# Side-chain swaps in a nanobody against a DUF4276 protein

The target was a DUF4276 domain-containing protein from Bacillales.

Target sequence: MTTRSLKVLIYGEGPTDIGTVDPSGTWDKGCIVKLIERINSNVQLDFISPPRKEEISHIPIIPIRGRKKFRGHGAIINKLVLYGRKKHFNYDLVIYYGDTDKEAGAKNTRLNAKKESEEAYRQAFEAFDFFQVNGIPVIPLRMLESWLLADPNSFAQAFRRHIQLPNDPEYLWGDKHNPSSNYPKHVLKRVLSQLNQVPSNITFCQIVEHMDLETLKRRCPISFSPFINCAQDKIK

Starting nanobody (the binder), numbered sequentially along the chain: EVQLVESGGGLVQTGDSLRLSCAASGSTYFKWSRAWFRQAPGKQRELVARVTFSGRTEYADFAKVRFTISRDTAKQTVYLQMSSLRPEDTAVYYCAVDFLGKRYWGQGTQVTVSS

Co-folded model of the target and the binder:
Amino acid sequence: MTTRSLKVLIYGEGPTDIGTVDPSGTWDKGCIVKLIERINSNVQLDFISPPRKEEISHIPIIPIRGRKKFRGHGAIINKLVLYGRKKHFNYDLVIYYGDTDKEAGAKNTRLNAKKESEEAYRQAFEAFDFFQVNGIPVIPLRMLESWLLADPNSFAQAFRRHIQLPNDPEYLWGDKHNPSSNYPKHVLKRVLSQLNQVPSNITFCQIVEHMDLETLKRRCPISFSPFINCAQDKIK
Amino acid sequence: EVQLVESGGGLVQTGDSLRLSCAASGSTYFKWSRAWFRQAPGKQRELVARVTFSGRTEYADFAKVRFTISRDTAKQTVYLQMSSLRPEDTAVYYCAVDFLGKRYWGQGTQVTVSS
């Protein structure tokens, strides 16, 4: 069986979820990359080492039409694509991981959550379309930890113990400064502590290795489904 | 969550014009990629025209001169204006939207062009 290979340019803002690149260029792949690699076992992904934020931050945002410019996630994709062109990279696919770590507030309503996710993905798709690149946006509604909390069987397989997880992982929210709150990072930390584990790239990759993607689509339909639908369409 | 309803099909003569409409509900319709496809009996469904995510229009070669895709933001509706219709344009015409990484289809509207 011949495995198809795709060359991939990837970037995500914020710490560590796609992994870290040291000044020498060595890349320690993060759990998002491991998740993406699981989408189609018949396709090998050959990643270009992701740029550091400093390598793209100065790249200007260009106008879409007249004075209109890309905003939010679209602006970052603009910088990433122009970076790739400046470096003369040859790639089949662009993957953008969105950093949506927000400070505030009360739990979102389902309607507001859908609107926020739709707008985030729309911004990304607009930019990919404008630059005519084959792109996959990866944009958790609030943060990745909500996706990590979606499949109890992934924990059972990774850590060999059954554990109860929240019913609505995408709607977890709370005070980031109160470790007992429903802030998703705090919830995940408490769940892992019950399993004698700590949050780390290693434990996140173990969870991702065992995730059932259909369970994630069902349990995180607002932000995981747009990602996985696009990814399954593009990674062939 | 996204529902597409096509209308405006029918039986017309060679050389006539026809305007197809596609209304969408449940989301901000005009900001998402919209397309018209068609499928003649025994043939594969083929692109006719698209308005892309960035607002560009794209046309199949057979449609570039005779067909125009447009939209009305007030009515959340996309149109396909077809001119100089020919018998080979006979097909079921489908509206499509690319929404959150997935393509959704309407029920289709029949266009029949007689000699």

All structures and binding changes were predicted computationally, and none was confirmed by measurement.

## Round 1: Gly101 to Arg

Binder Gly101, in CDR3, lightly brushed target Phe125, Pro226, Asn229 and Cys230. The swap to Arg gave much weaker computed binding than the starting design, which remained the current lead. The variant could not be placed reliably on the target, possibly because a long, charged side chain had no room where glycine had sat.

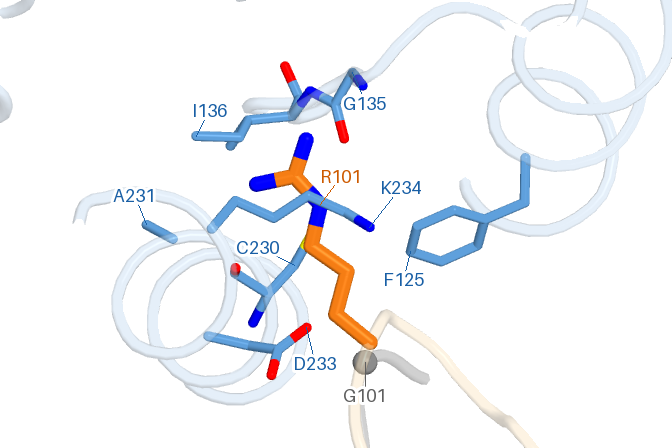
Gly101 to Arg near target Phe125 and Cys230, with the old side chain gray, the new one orange and target residues blue. These views use one predicted model apiece and draw its polar contacts as dashes; a bond that most other predictions lack is treated as absent in the text.

## Round 2: Ser54 to Tyr

Binder Ser54, in CDR2, hydrogen-bonded to target Asp129 through its side chain and a backbone contact, and rested against Asp129 and Phe130. Against the current lead, the computed outcome for Tyr was strongly negative, and the swap was dropped. No dependable binding arrangement emerged. The rigid, bulky ring may have fitted poorly here.

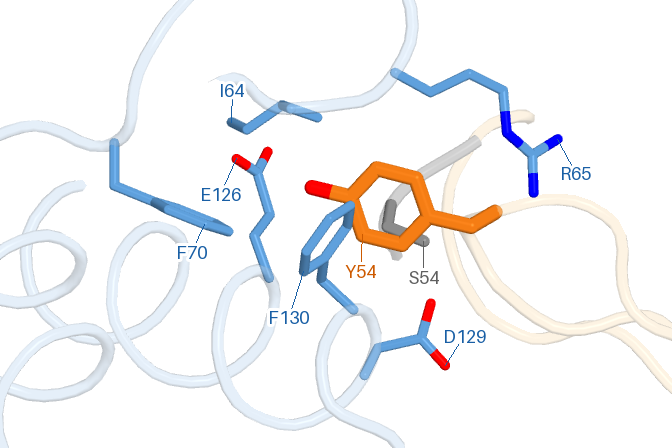
Ser54 to Tyr, with target Ile64, Arg65, Asp129 and Phe130.

## Round 3: Phe99 to Tyr

Binder Phe99, in CDR3, lay against target Glu118. Tyr was predicted to be favorable for binding, and this variant became the current lead.

Tyr99 kept the packing and added a hydrogen bond to Glu118, probably because its hydroxyl suited the carboxylate. Elsewhere, binder Tyr29 and Phe53 replaced Lys31 against target Arg122, easing a close approach of positive charges. Binder Phe53 also reached target Glu126, while Trp32 lost contact with target Glu118.

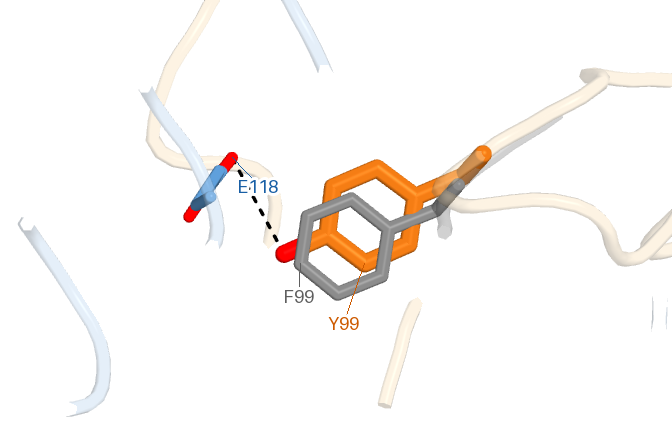
Phe99 to Tyr beside target Glu118.

## Round 4: Leu100 to Glu

Binder Leu100, in CDR3, packed against target Glu118 and Pro226. Computed binding was far weaker with Glu, so Leu was retained. The modelled complex became uncertain. The swap probably cost nonpolar packing, and it may also have set a negative charge against Glu118.

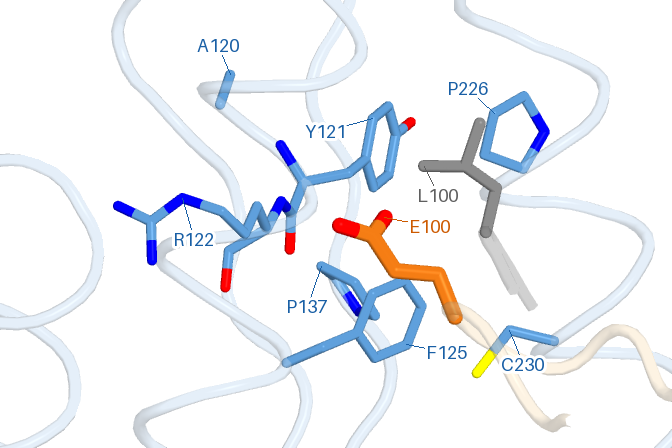
Leu100 to Glu, with target Tyr121, Phe125 and Pro226.

## Round 5: Ser54 to Asp

In the current lead, binder Ser54 still made both hydrogen bonds to target Asp129. The computed outcome for Asp was strongly negative, and the lead stood.

Asp54 lost those bonds and sat near the like charge of Asp129, although it touched target Phe130 and made a backbone hydrogen bond with target Arg65. Binder Arg50 gained a salt bridge to Asp129, while Thr28 lost a hydrogen bond to target Glu118, and Tyr29 and Phe53 left target Arg122. With such mixed changes, the contacts did not single out a cause.

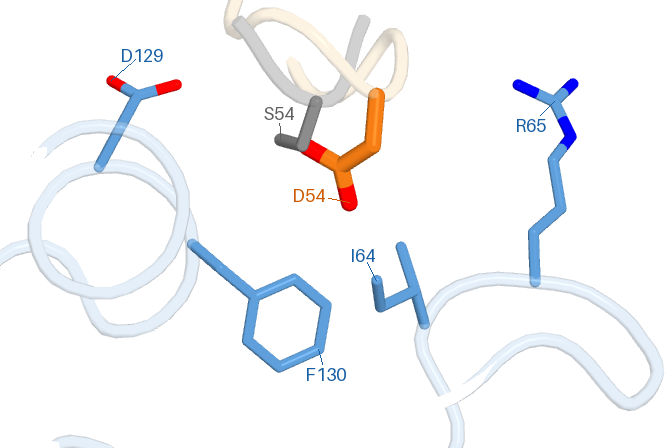
Ser54 to Asp, with target Ile64, Arg65, Asp129 and Phe130.

## Round 6: Ser54 to Glu

The same binder serine, bonded to target Asp129, was next replaced by Glu. The swap was predicted to favor binding and was carried forward with Tyr99.

Glu54 packed against target Ile64 and made the backbone hydrogen bond with Arg65, despite lying near the negative charges of target Glu126 and Asp129. Binder Arg50 again paired with Asp129, Lys31 returned to target Arg122, and Phe53 gained packing on target Phe125. The contacts lost elsewhere matched those in round 5. Reaching Ile64 may have helped, but the contacts only partly explained the gap between the two acids.

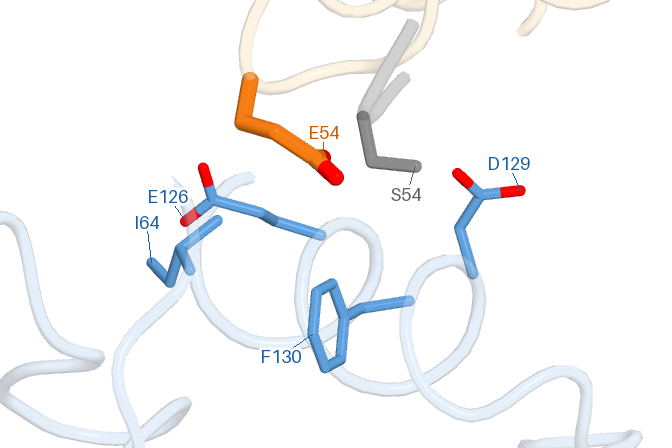
Ser54 to Glu, with target Ile64, Glu126, Asp129 and Phe130.

## Round 7: Trp32 to Asp

Binder Trp32, in CDR1, rested on target Arg122 and Phe125. Asp gave much weaker computed binding and was not kept. The variant had no well-defined position on the target. A small carboxylate presumably could not replace the broad indole surface, even with an arginine nearby.

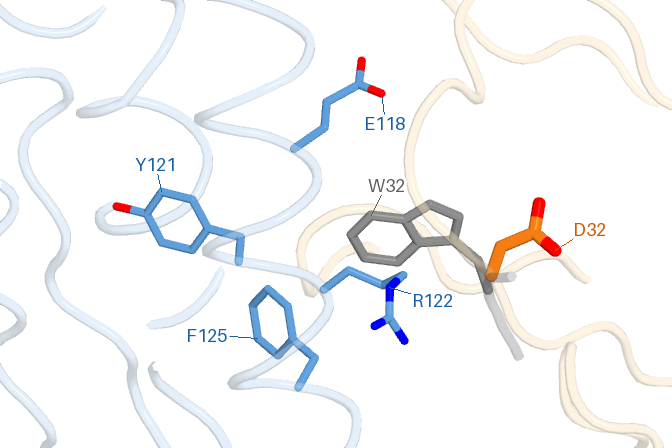
Trp32 to Asp, with target Glu118, Tyr121, Arg122 and Phe125.

## Round 8: Arg50 to Met and Tyr99 to Arg

Binder Arg50, in CDR2, formed the salt bridge with target Asp129, and Tyr99 hydrogen-bonded to target Glu118. Compared with the current lead, the computed outcome for Met50 with Arg99 was strongly negative, and both were discarded. No trustworthy complex was obtained. Met could not form a salt bridge and Arg lacked the ring of Tyr, but the two effects could not be separated.

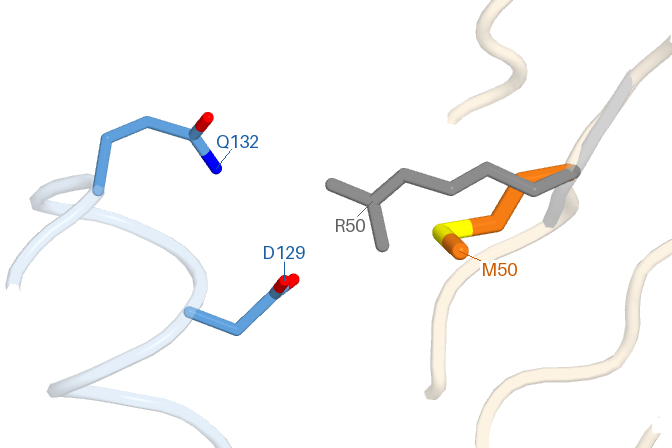
Arg50 to Met, with target Asp129 and Gln132.

## Round 9: Phe53 to Asn and Gly101 to Tyr

Binder Phe53, in CDR2, lay across target Phe125, Glu126 and Asp129, while Gly101 shared a backbone-to-backbone hydrogen bond with target Cys230. The pair of swaps was predicted to be highly unfavorable, leaving the lead unchanged. The variant's placement was unreliable. Lost ring packing at 53, crowding at 101, or both could have been responsible.

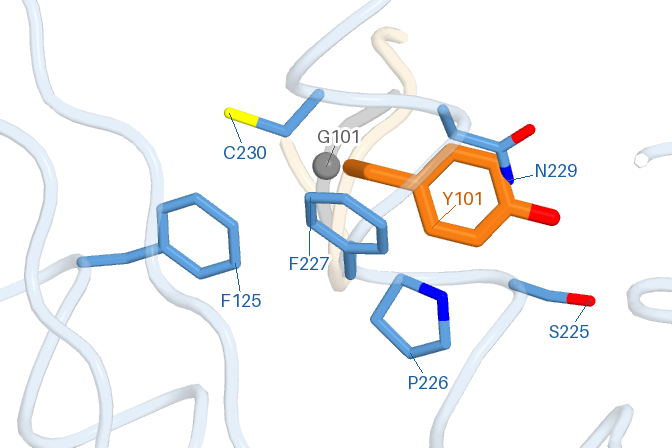
Gly101 to Tyr, with target Phe125, Pro226, Asn229 and Cys230.

## Round 10: Arg50 to Leu and Phe53 to Ile

Binder Arg50 paired with target Asp129, which Phe53 also touched along with target Phe125 and Glu126. Computed binding was far weaker with Leu50 and Ile53, and neither was kept. No convincing interface was modelled. Aliphatic side chains offered neither the charge nor the flat ring, though which loss mattered more was unresolved.

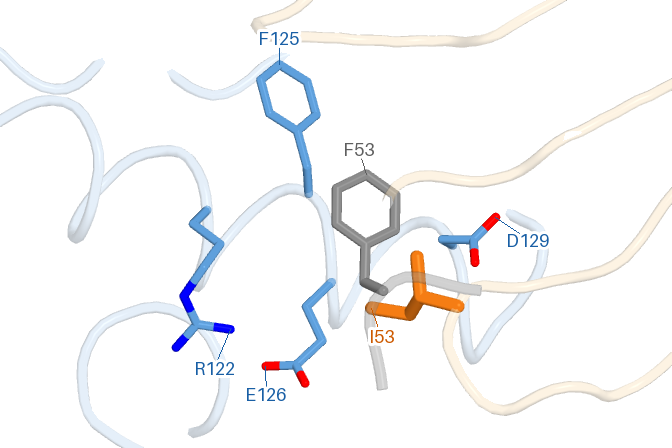
Phe53 to Ile, with target Arg122, Phe125, Glu126 and Asp129.

## Round 11: Leu100 to Thr

Binder Leu100 now sat against target Glu118, Tyr121 and Pro226. The computed outcome for Thr was strongly negative relative to the current lead, so Leu stayed. Again the binder's position was uncertain. Because Thr is uncharged, this result and round 4 together suggested a need for leucine's nonpolar bulk, beyond simply avoiding a negative charge.

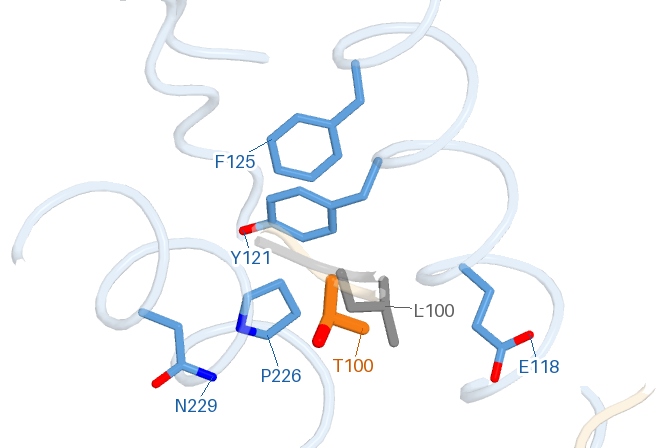
Leu100 to Thr, with target Glu118, Tyr121 and Pro226.

## Round 12: Tyr29 to Leu and Phe53 to Tyr

Binder Tyr29, in CDR1, had no persistent target contact, whereas Phe53 covered target Phe125, Glu126 and Asp129. Leu29 with Tyr53 was predicted to be favorable, and both swaps entered the current lead.

Leu29 also made no lasting contact, Tyr53 kept the same three partners, and binder Trp32 regained its packing on target Glu118. Retaining a ring at 53 probably preserved the fit, but neither swap could be credited alone.

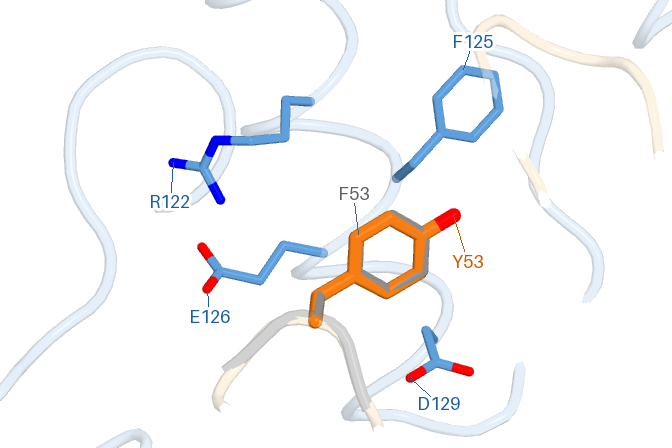
Phe53 to Tyr, with target Arg122, Phe125, Glu126 and Asp129.

## Round 13: Glu54 to Asp

Binder Glu54 touched target Ile64, made a backbone hydrogen bond with Arg65, and lay near Glu126 and Asp129. Computed binding was essentially unaltered with Asp, so Glu was retained.

Asp54 kept the Ile64 and Arg65 contacts, and its only close like charge was Asp129. Unlike in round 5, it reached Ile64, suggesting that the effect of Asp depended on the surrounding binder residues.

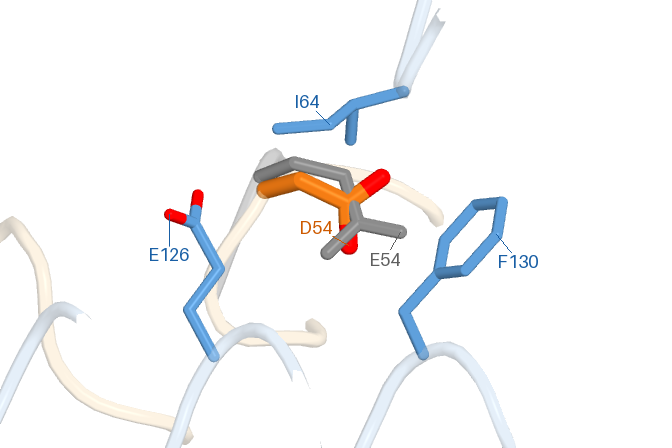
Glu54 to Asp, with target Ile64, Glu126 and Phe130.

## Round 14: Phe30 to Ser and Glu54 to Asp

Binder Phe30, in CDR1, did not consistently touch the target, while Glu54 engaged target Ile64 and Arg65. The computed outcome for Ser30 with Asp54 was about flat, and the current lead stood.

Ser30 likewise had no regular partner. Asp54 kept both contacts and added packing on target Glu126, still near Asp129. The ring at 30 therefore appeared to contribute little.

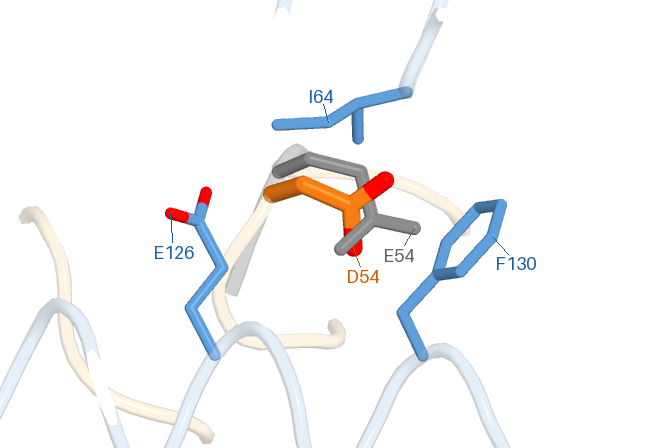
Glu54 to Asp, with target Ile64, Glu126 and Phe130.

## Round 15: Tyr53 to Gly

Binder Tyr53 packed against target Phe125, Glu126 and Asp129. Gly was predicted to be very unfavorable for binding and was rejected.

Gly53 held none of these contacts, and a new salt bridge from binder Arg56 to Asp129 did not compensate. This single swap pointed to the ring's packing as a major support, although added loop flexibility may also have contributed.

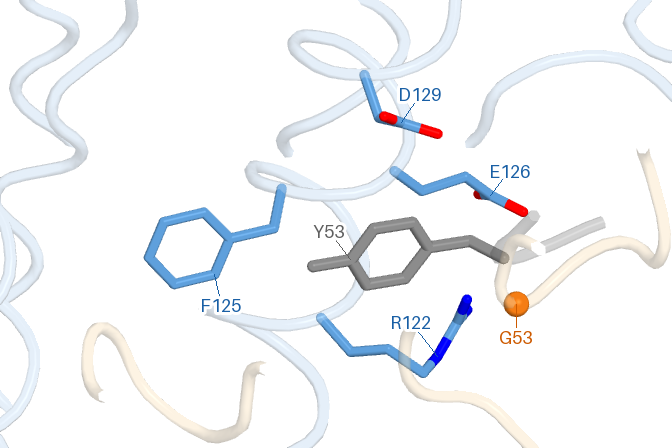
Tyr53 to Gly, with target Arg122, Phe125, Glu126 and Asp129.

## Round 16: Thr52 to Ser and Glu54 to Asp

Binder Thr52, in CDR2, only grazed target Asp129, while Glu54 contacted target Ile64 and Arg65 near two acidic residues. Ser52 with Asp54 left computed binding about the same, and neither was adopted.

Ser52 remained marginal. Asp54 kept both contacts with no like charge close by, and binder Arg56 formed a salt bridge with Asp129. Why the better charge arrangement brought no predicted gain was unclear.

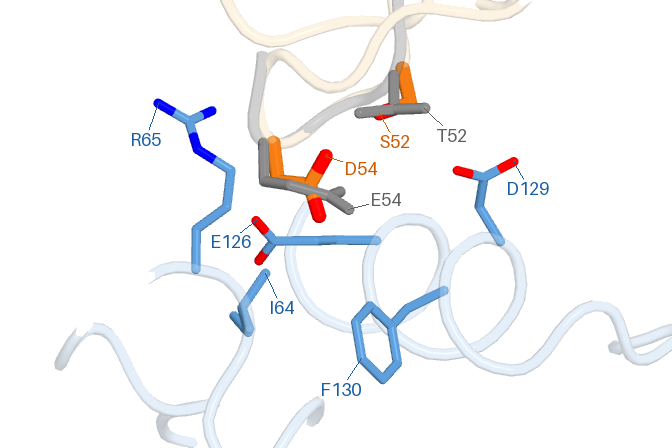
Thr52 to Ser and Glu54 to Asp, with target Ile64, Arg65, Glu126 and Asp129.

## The final design

The best design was the round 12 variant, carrying Tyr29 to Leu, Phe53 to Tyr, Ser54 to Glu and Phe99 to Tyr. Its interface was modelled with confidence, and its predicted binding was far better than that of the starting nanobody.

Final sequence: EVQLVESGGGLVQTGDSLRLSCAASGSTLFKWSRAWFRQAPGKQRELVARVTYEGRTEYADFAKVRFTISRDTAKQTVYLQMSSLRPEDTAVYYCAVDYLGKRYWGQGTQVTVSS

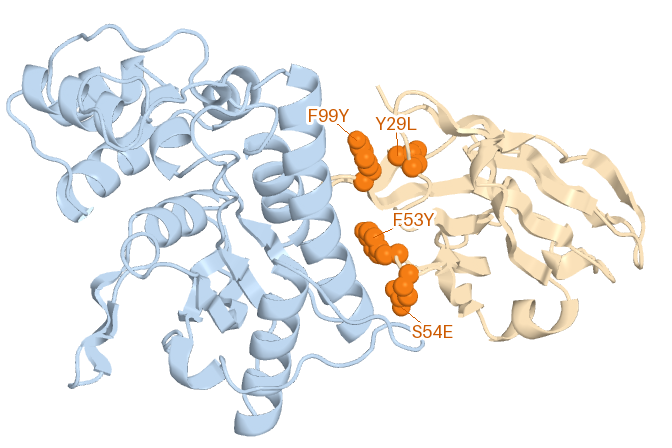
The final complex, with the target pale blue, the binder pale orange and the side chains that differ from the start as orange spheres.

## What the predictions favored on this target

The predictions favored broad packing on the helical surface around target Phe125. Binder Trp32 covered target Glu118, Arg122 and Phe125, an aromatic ring at binder 53 covered Phe125, Glu126 and Asp129, and nonpolar Leu100 met target Glu118, Tyr121 and Pro226.

Among the polar contacts, they favored binder Tyr99 for its hydrogen bond to target Glu118, and Glu54 beside target Ile64 and Arg65, with Asp comparable only in the later lead. Binder Arg50 paired with target Asp129, although it was never swapped alone. Glycine appeared best suited to binder 101, against the backbone of target Cys230. Binder positions 29, 30 and 52 seemed more tolerant.

The predictions argued against small or polar replacements for Trp32 and Leu100, removal of the ring at 53, Tyr at 54, and large side chains at 101.